# Side-chain changes in a nanobody against Simiduia TusB

The site on the sulfurtransferase complex subunit TusB from Simiduia posed a problem of mixed chemistry. Lysines and acidic residues lay among hydrophobic side chains across strands, helices and loops, so a binder had to cover nonpolar surface without stranding the charges beside it. All structures and outcomes here were computed, and none was confirmed by experiment.

Target sequence, possibly a single domain: MTTLHIVSKSLANADVQIALVTAQKKDAIVLIGDAVYALFDKSTIETKAKIFALSPDLNARGLDISTDTIQTIVELVDYAGFVKLTESHHPIVSWY

Starting nanobody: QVQLQESGGGLVQAGGSLRLSCAASGSDFEEKVMGWYRQAPGKQRELLASINTVGYTKYADSVKDRFTISRDNAKNTVYLQINSLKPEDTAVYYCNSRDGYPGEPPTDYWGQGTQVTVSS

Predicted structure:
Amino acid sequence: MTTLHIVSKSLANADVQIALVTAQKKDAIVLIGDAVYALFDKSTIETKAKIFALSPDLNARGLDISTDTIQTIVELVDYAGFVKLTESHHPIVSWY
Amino acid sequence: QVQLQESGGGLVQAGGSLRLSCAASGSDFEEKVMGWYRQAPGKQRELLASINTVGYTKYADSVKDRFTISRDNAKNTVYLQINSLKPEDTAVYYCNSRDGYPGEPPTDYWGQGTQVTVSS
Repeated sequence: MTTLHIVSKSLANADVQIALVTAQKKDAIVLIGDAVYALFDKSTIETKAKIFALSPDLNARGLDISTDTIQTIVELVDYAGFVKLTESHHPIVSWY
Repeated sequence: QVQLQESGGGLVQAGGSLRLSCAASGSDFEEKVMGWYRQAPGKQRELLASINTVGYTKYADSVKDRFTISRDNAKNTVYLQINSLKPEDTAVYYCNSRDGYPGEPPTDYWGQGTQVTVSS
């Protein structure tokens, strides 16, 4: 069992940064809502865990990450994949 | 170390179909982003399709209506269904496995390739 962190606020917040740096390799962090803007400031993304970003939230904001550099460290996820993340991780912690 | 072995290539007539398989050995297959590439003679290797750890797929525009990537984590296998084949699809098809974590260089592993030849 591994933790899923659902982040919808700025990664610059201290509580989110603590979650990122303490997360383990089997943990997952999913960026939703305005947190998807973090993909354009990689300096806020320092963690051992896998990072996911909700593609509908990128699309809703007109954000295109088809450039390949950030995609080497961030995986996209649609709603079905988000559900799979919530099913495969415990506990689930939200940062809003 | 990850070892990848492709199979399912061969000679096929235009309009035909093939299912390519890539069996992975090693640990943590479900934590890998998997991809299929091809390389035709005299051309650079090109990405055709990828499937990430949660099943999100991406396709090159040139193949997105004809090719389908899938994975079976229980069998440590990734597949490429290639339909409506054309002579220009003739190439060696390669499987790729990638680890990607923030703050680490990505690690790529490649198979030996399987030949697909499409006759007109």

Numbering ran sequentially along each chain, without an antibody scheme. Every mutation was made in the binder, on the incumbent, meaning the best design so far.

At the start, the binder's CDR2 lay against target residues F52, E75 to D78, G81 and L85. Its CDR3 covered the region around target I45, K50 and I73, and CDR1 touched K50 and E75.

## Trial 1: Y56H/K58P

With Y56H/K58P, the binder was predicted to grip the target far worse. In CDR2, Y56 had packed against target L76, V77 and D78, while K58 had hydrogen-bonded to target Q71. The variant could not be placed reliably, so its contacts were unknown. Histidine offers less nonpolar surface and proline restricts the backbone, and either may have been responsible.

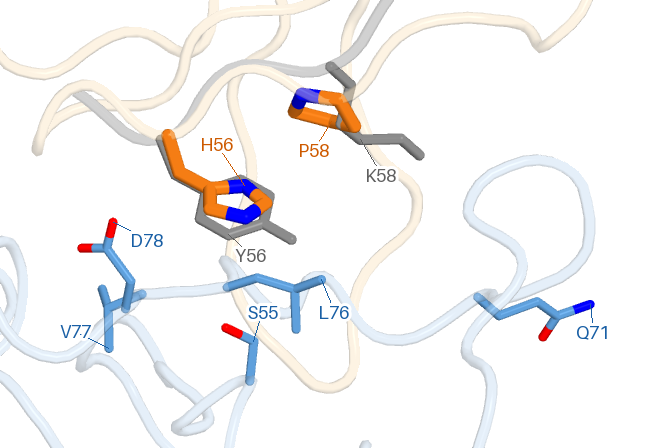
Y56H/K58P near target Q71, L76, V77 and D78, with old side chains gray, new ones orange and target residues blue. In every panel, a dashed line is a polar contact in that particular model; the text counts only contacts that most of the models share.

## Trial 2: V54H

The predicted affinity with V54H trailed the incumbent's. The CDR2 valine had rested on a largely nonpolar patch of target F52, V77, G81 and L85. Histidine exchanged G81 for K84, and binder Y56 lost target D78. A larger, polar ring probably fitted this patch less well.

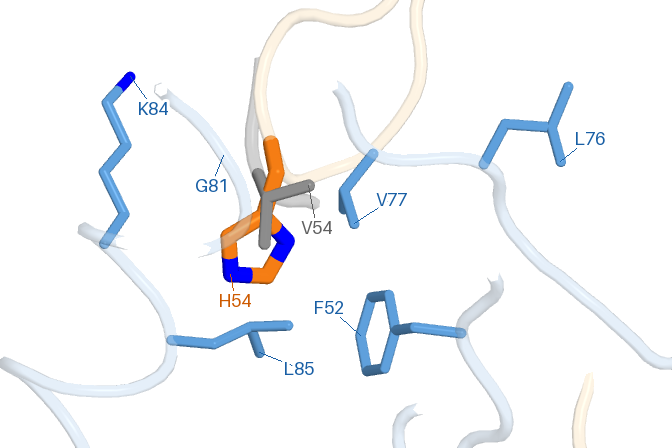
V54H beside target F52, V77, G81, K84 and L85.

## Trial 3: K58R/Y101T

For the K58R/Y101T variant, predicted binding was about unchanged, and the incumbent stayed. Arginine gave up the hydrogen bond to target Q71 and only grazed I65 and L76. In CDR3, threonine lost the tyrosine's packing on target K25 and K50, just brushing K48 and I73. Neither original contact seemed essential, although opposing effects could have cancelled.

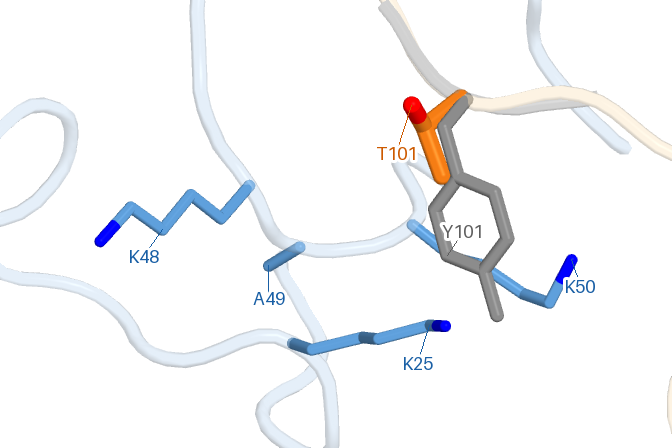
Y101T among target K25, K48, A49 and K50.

## Trial 4: V33E/Y56M

With V33E/Y56M, the modelled grip was much weaker. V33 in CDR1 had packed on target E75, whereas glutamate found no stable contact, perhaps because the carboxylates repelled. Methionine kept target L76 and V77 but lost D78. A new salt bridge from binder D28 to target K26 did not compensate, and the mutations' separate costs were unresolved.

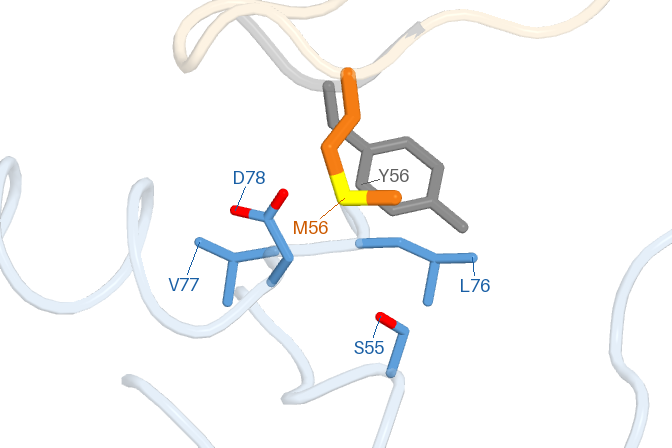
Y56M beside target S55, L76, V77 and D78.

## Trial 5: T53V/P102N

The computed affinity with T53V/P102N fell far below the incumbent's, and no dependable bound arrangement emerged. T53 in CDR2 had hydrogen-bonded to target E75 through both backbone and side chain, and valine lacks its hydroxyl. P102 in CDR3 had packed on target I45, T47, I51 and I73, a mostly hydrophobic setting for asparagine. Either change could have disrupted the interface.

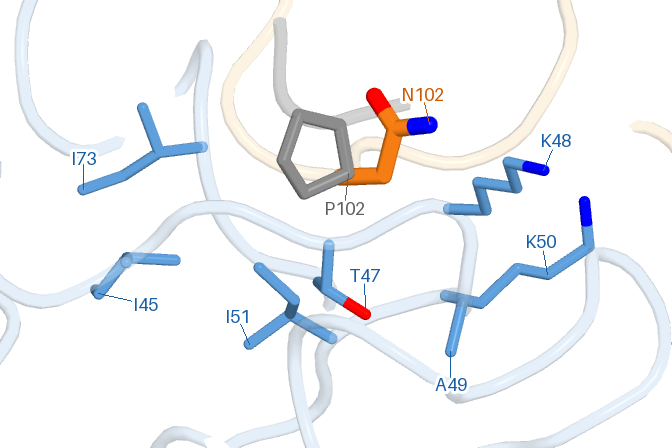
P102N near target I45, T47, I51 and I73.

## Trial 6: T53Y

For the T53Y variant, the interface was predicted to bind worse. Tyrosine abandoned the hydrogen bonds to target E75 and packed on F52 and L85. Binder V54 lost F52 and picked up K84, while binder N52 and Y56 lost packing on E75 and D78, respectively. The ring appeared to crowd its neighbours while carrying its hydroxyl too far out for E75.

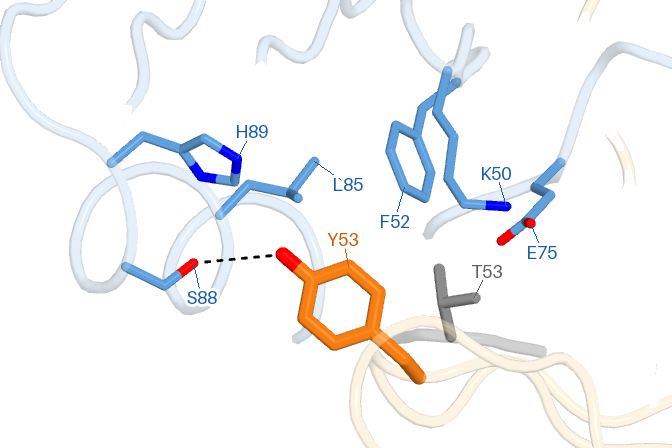
T53Y near target F52, E75 and L85.

## Trial 7: G103D

With G103D, the binder was predicted to hold the target better, and this variant became the incumbent. The CDR3 glycine had made no lasting contact, whereas aspartate packed on T47 and K48 in a target loop. The added contact probably helped. Negative charge may also have suited the nearby lysine, although no salt bridge appeared.

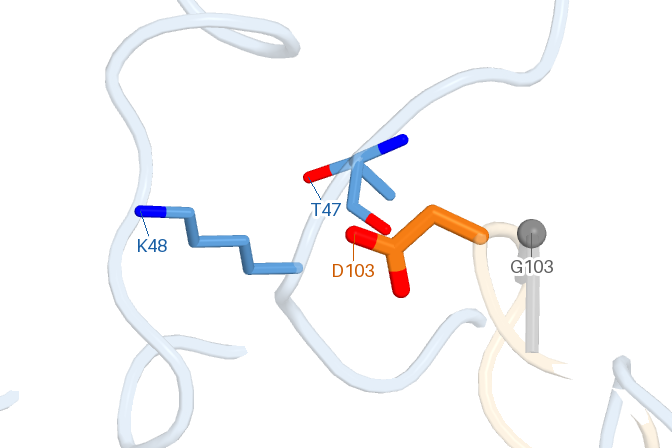
G103D beside target T47 and K48.

## Trial 8: T53S/G55D

The expected affinity with T53S/G55D exceeded the incumbent's, and both mutations were carried forward. Serine preserved the hydrogen bonds to target E75 while shedding threonine's packing there. Binder G55 had lacked a stable contact, but aspartate formed a salt bridge with K84 on a target helix. Binder V54 lost target G81. The new charge pair was a plausible source of the gain, but neither mutation was tested alone.

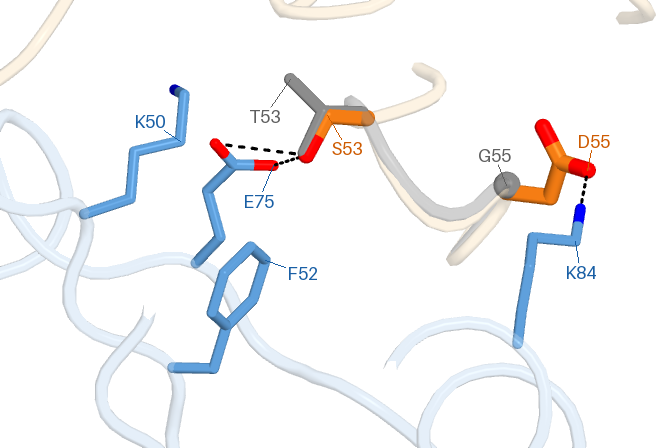
T53S/G55D with target K50, F52, E75 and K84.

## Trial 9: V33P/Y101D

For the V33P/Y101D variant, modelled binding was far worse. Proline still packed on target E75. Aspartate traded the tyrosine's contacts with target K25, A49 and K50 for a salt bridge to K48. Binder R98 and D103 gained packing, but V54, K58 and P102 lost target V77, Q71 and I45, respectively. Such scattered changes suggested a shifted interface, which either mutation might have caused.

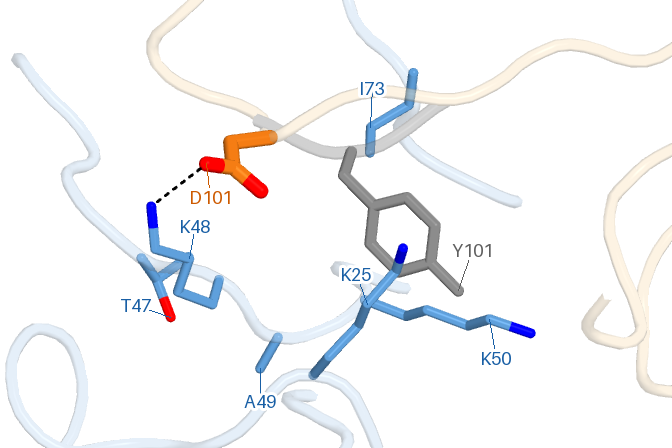
Y101D near target K25, K48, A49 and K50.

## Trial 10: Y56V

With Y56V, the predicted grip weakened. Tyrosine had spanned target S55, L76 and V77, whereas valine reached only V77. Gains elsewhere, including a hydrogen bond from binder D103 to the target T47 backbone, did not make up the difference. The position seemed to favor a broad ring, consistent with the earlier pairs containing histidine or methionine there.

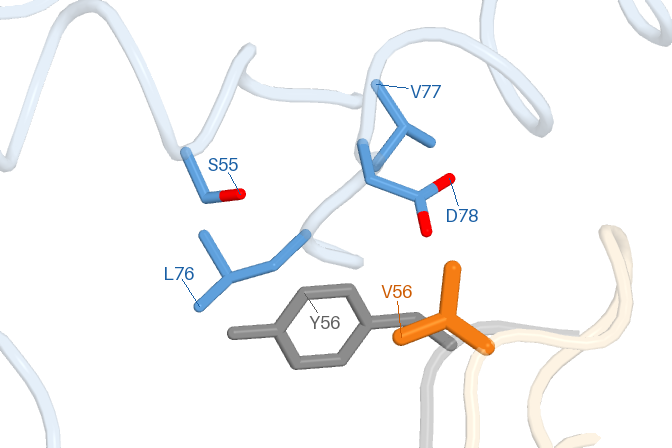
Y56V beside target S55, L76, V77 and D78.

## Trial 11: S53R/D103E

The modelled affinity with S53R/D103E fell short of the incumbent's. Arginine replaced serine's hydrogen bonding with a salt bridge to target E75 and packed on F52 and K50, bringing its charge close to that lysine. Binder E31 lost its backbone hydrogen bond to K50, while G100 gained one. Glutamate kept target T47 and K48 and added a hydrogen bond to the T47 backbone. Repulsion at K50 was a plausible cost, though glutamate's share was unknown.

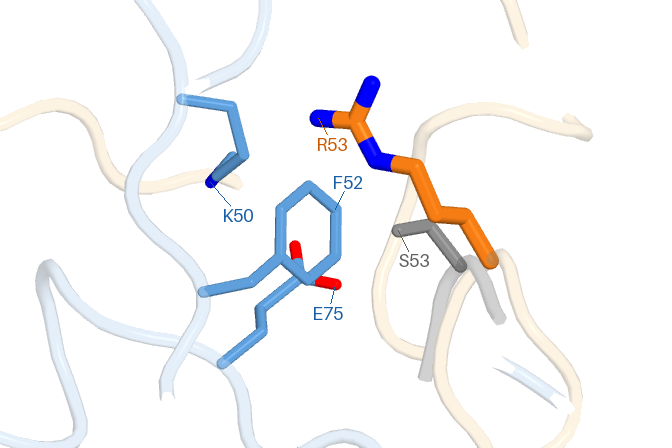
S53R among target K50, F52 and E75.

## Trial 12: D99L

For the D99L variant, the interface was predicted to bind better, making it the new incumbent. The CDR3 aspartate had no persistent target contact, and leucine only skimmed target K50. Binder P102 regained target I73, while Y101 lost A49. Direct contacts explained little, and a change in the loop's preferred shape was one possibility.

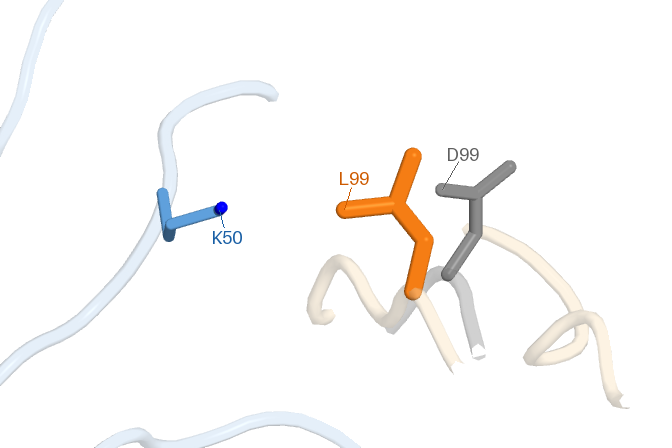
D99L near target K50.

## Trial 13: E31Y/N52D

With E31Y/N52D, the computed grip was far weaker. Binder E31 had made a backbone hydrogen bond to target K50, whereas tyrosine packed on K26. Binder N52 had packed on target E75 and hydrogen-bonded to the L76 backbone. Aspartate lost these contacts and put negative charge beside E75. That repulsion probably contributed, although the CDR1 change could also have mattered.

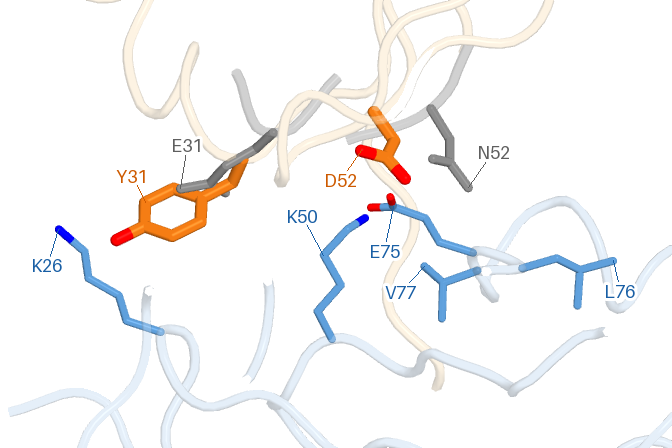
E31Y/N52D near target K26, K50, E75 and L76.

## Trial 14: S53G/Y101H

The predicted affinity with S53G/Y101H was below the incumbent's. Glycine lost serine's hold on target E75. Binder N52 switched from packing on E75 to hydrogen-bonding with it, and V54 exchanged target F52 for G81. Histidine retained target K25 and K50 and added A49. The missing hydroxyl seemed the likelier cause, though it was not isolated.

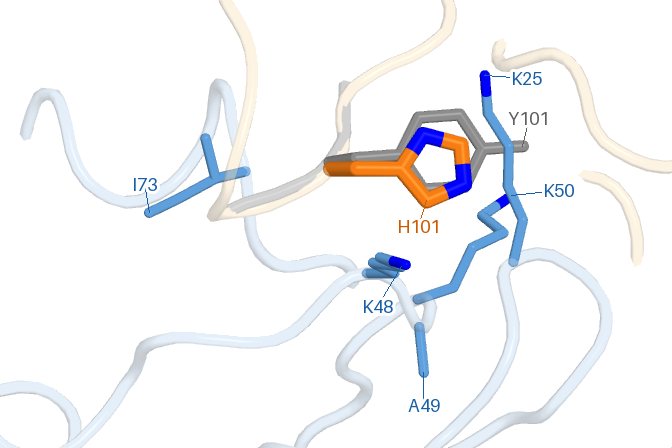
Y101H beside target K25, A49 and K50.

## Trial 15: D103F

For the D103F variant, binding was expected to be worse. Phenylalanine kept target T47 and K48, added E46 and made a backbone-to-backbone hydrogen bond with T47. Binder S53 also gained a hydrogen bond to target K50. The added contacts did not explain the decline, but this polar loop may have preferred a small acid to a hydrophobic ring.

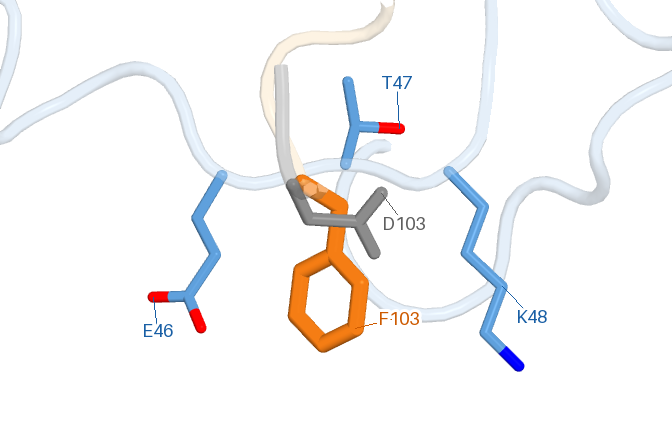
D103F beside target E46, T47 and K48.

## Trial 16: P102F

With P102F, the binder was predicted to grip less well. Phenylalanine retained target I45, I51 and I73, lost T47 and reached I70 and V74, while binder R98 gained target T72. Extra hydrophobic contact was therefore not enough. Proline's compact, rigid ring may have helped set the shape of CDR3.

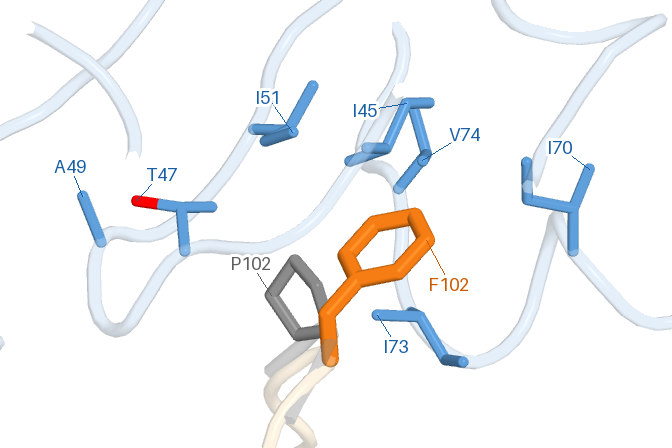
P102F among target I45, T47, I51, I70, I73 and V74.

## Trial 17: V54I

The computed affinity with V54I trailed the incumbent's. Isoleucine kept valine's contacts with target F52, V77 and L85 and added G81 and K84. Binder R98 gained target T72, but P102 lost I73. As with histidine, extra bulk here may have nudged the binder out of its best fit.

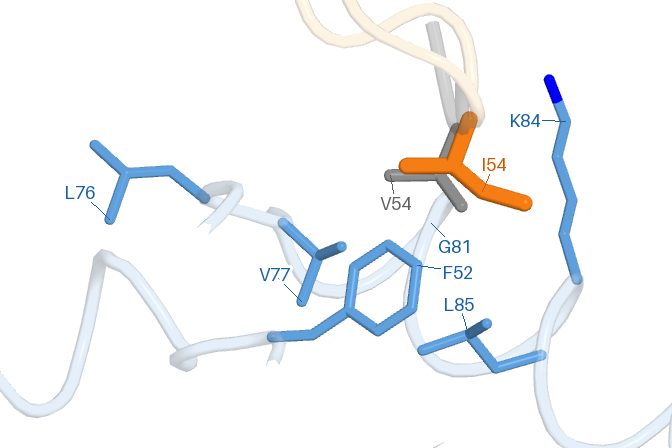
V54I beside target F52, V77, G81, K84 and L85.

## Trial 18: D55Y/P102W

For the D55Y/P102W variant, predicted binding was about the same, and the incumbent was retained. Tyrosine replaced the salt bridge to target K84 with packing. Tryptophan lost target T47 but extended to L39, K42, I70 and V74 and hydrogen-bonded to the I45 backbone. Binder Y56 gained a hydrogen bond to target S55, while D103 lost T47. Tryptophan's reach may have offset the loss of proline and the salt bridge, but the pair left this open.

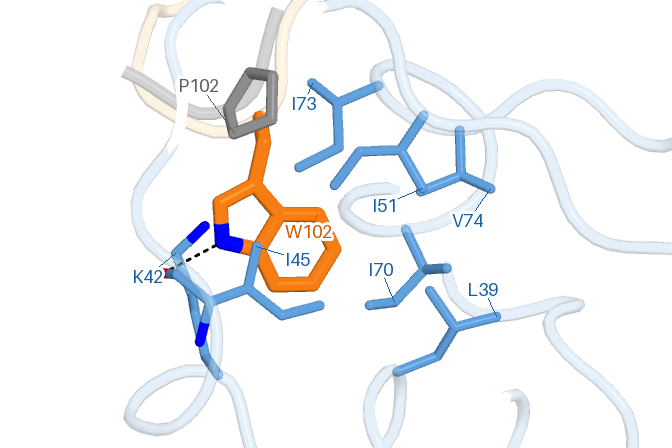
P102W among target L39, K42, I45, I51, I70, I73 and V74.

## The final design

The best design was the incumbent from trial 12, carrying T53S/G55D/D99L/G103D. Its predicted binding was far better than the starting nanobody's, and its interface was modelled with confidence. That interface also included a salt bridge from binder E104 to target K25 and packing of binder P106 on target T72.

Final sequence: QVQLQESGGGLVQAGGSLRLSCAASGSDFEEKVMGWYRQAPGKQRELLASINSVDYTKYADSVKDRFTISRDNAKNTVYLQINSLKPEDTAVYYCNSRLGYPDEPPTDYWGQGTQVTVSS

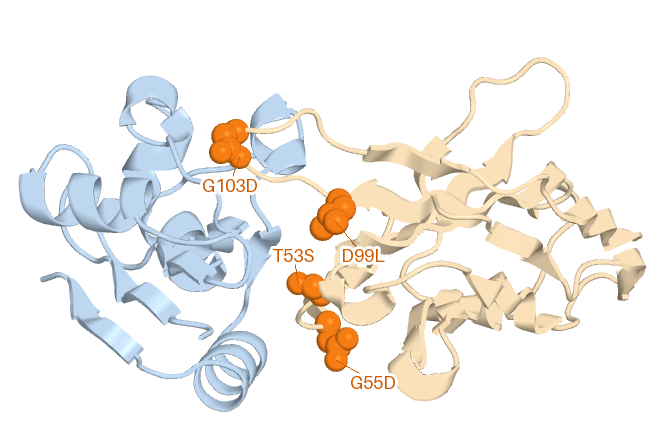
The final complex, with the target pale blue, the binder pale orange and side chains that differ from the start as orange spheres.

## What the predictions favored

Around target E75, the predictions favored neutral binder residues: V33, N52 and a small hydroxyl side chain at 53. Variants with an acid at 33 or 52 fared much worse, though each carried a second mutation. The rest of CDR2 did best with a compact valine at 54 against target F52, V77 and L85, and a broad tyrosine at 56 over L76 and V77.

In CDR3, proline at 102 suited the target's isoleucine cluster, and tryptophan matched it only in a variant that also carried D55Y. Leucine was preferred to aspartate at 99 for unclear reasons, while binder positions 58 and 101 tolerated some change together. Aspartate was favored at 103, beside target K48, and probably at 55, opposite target K84.

The predictions argued against bulk at binder positions 53 and 54, a large hydrophobic ring at 103, and like charges near target E75 or K50. Additional contacts alone were a poor guide to predicted affinity.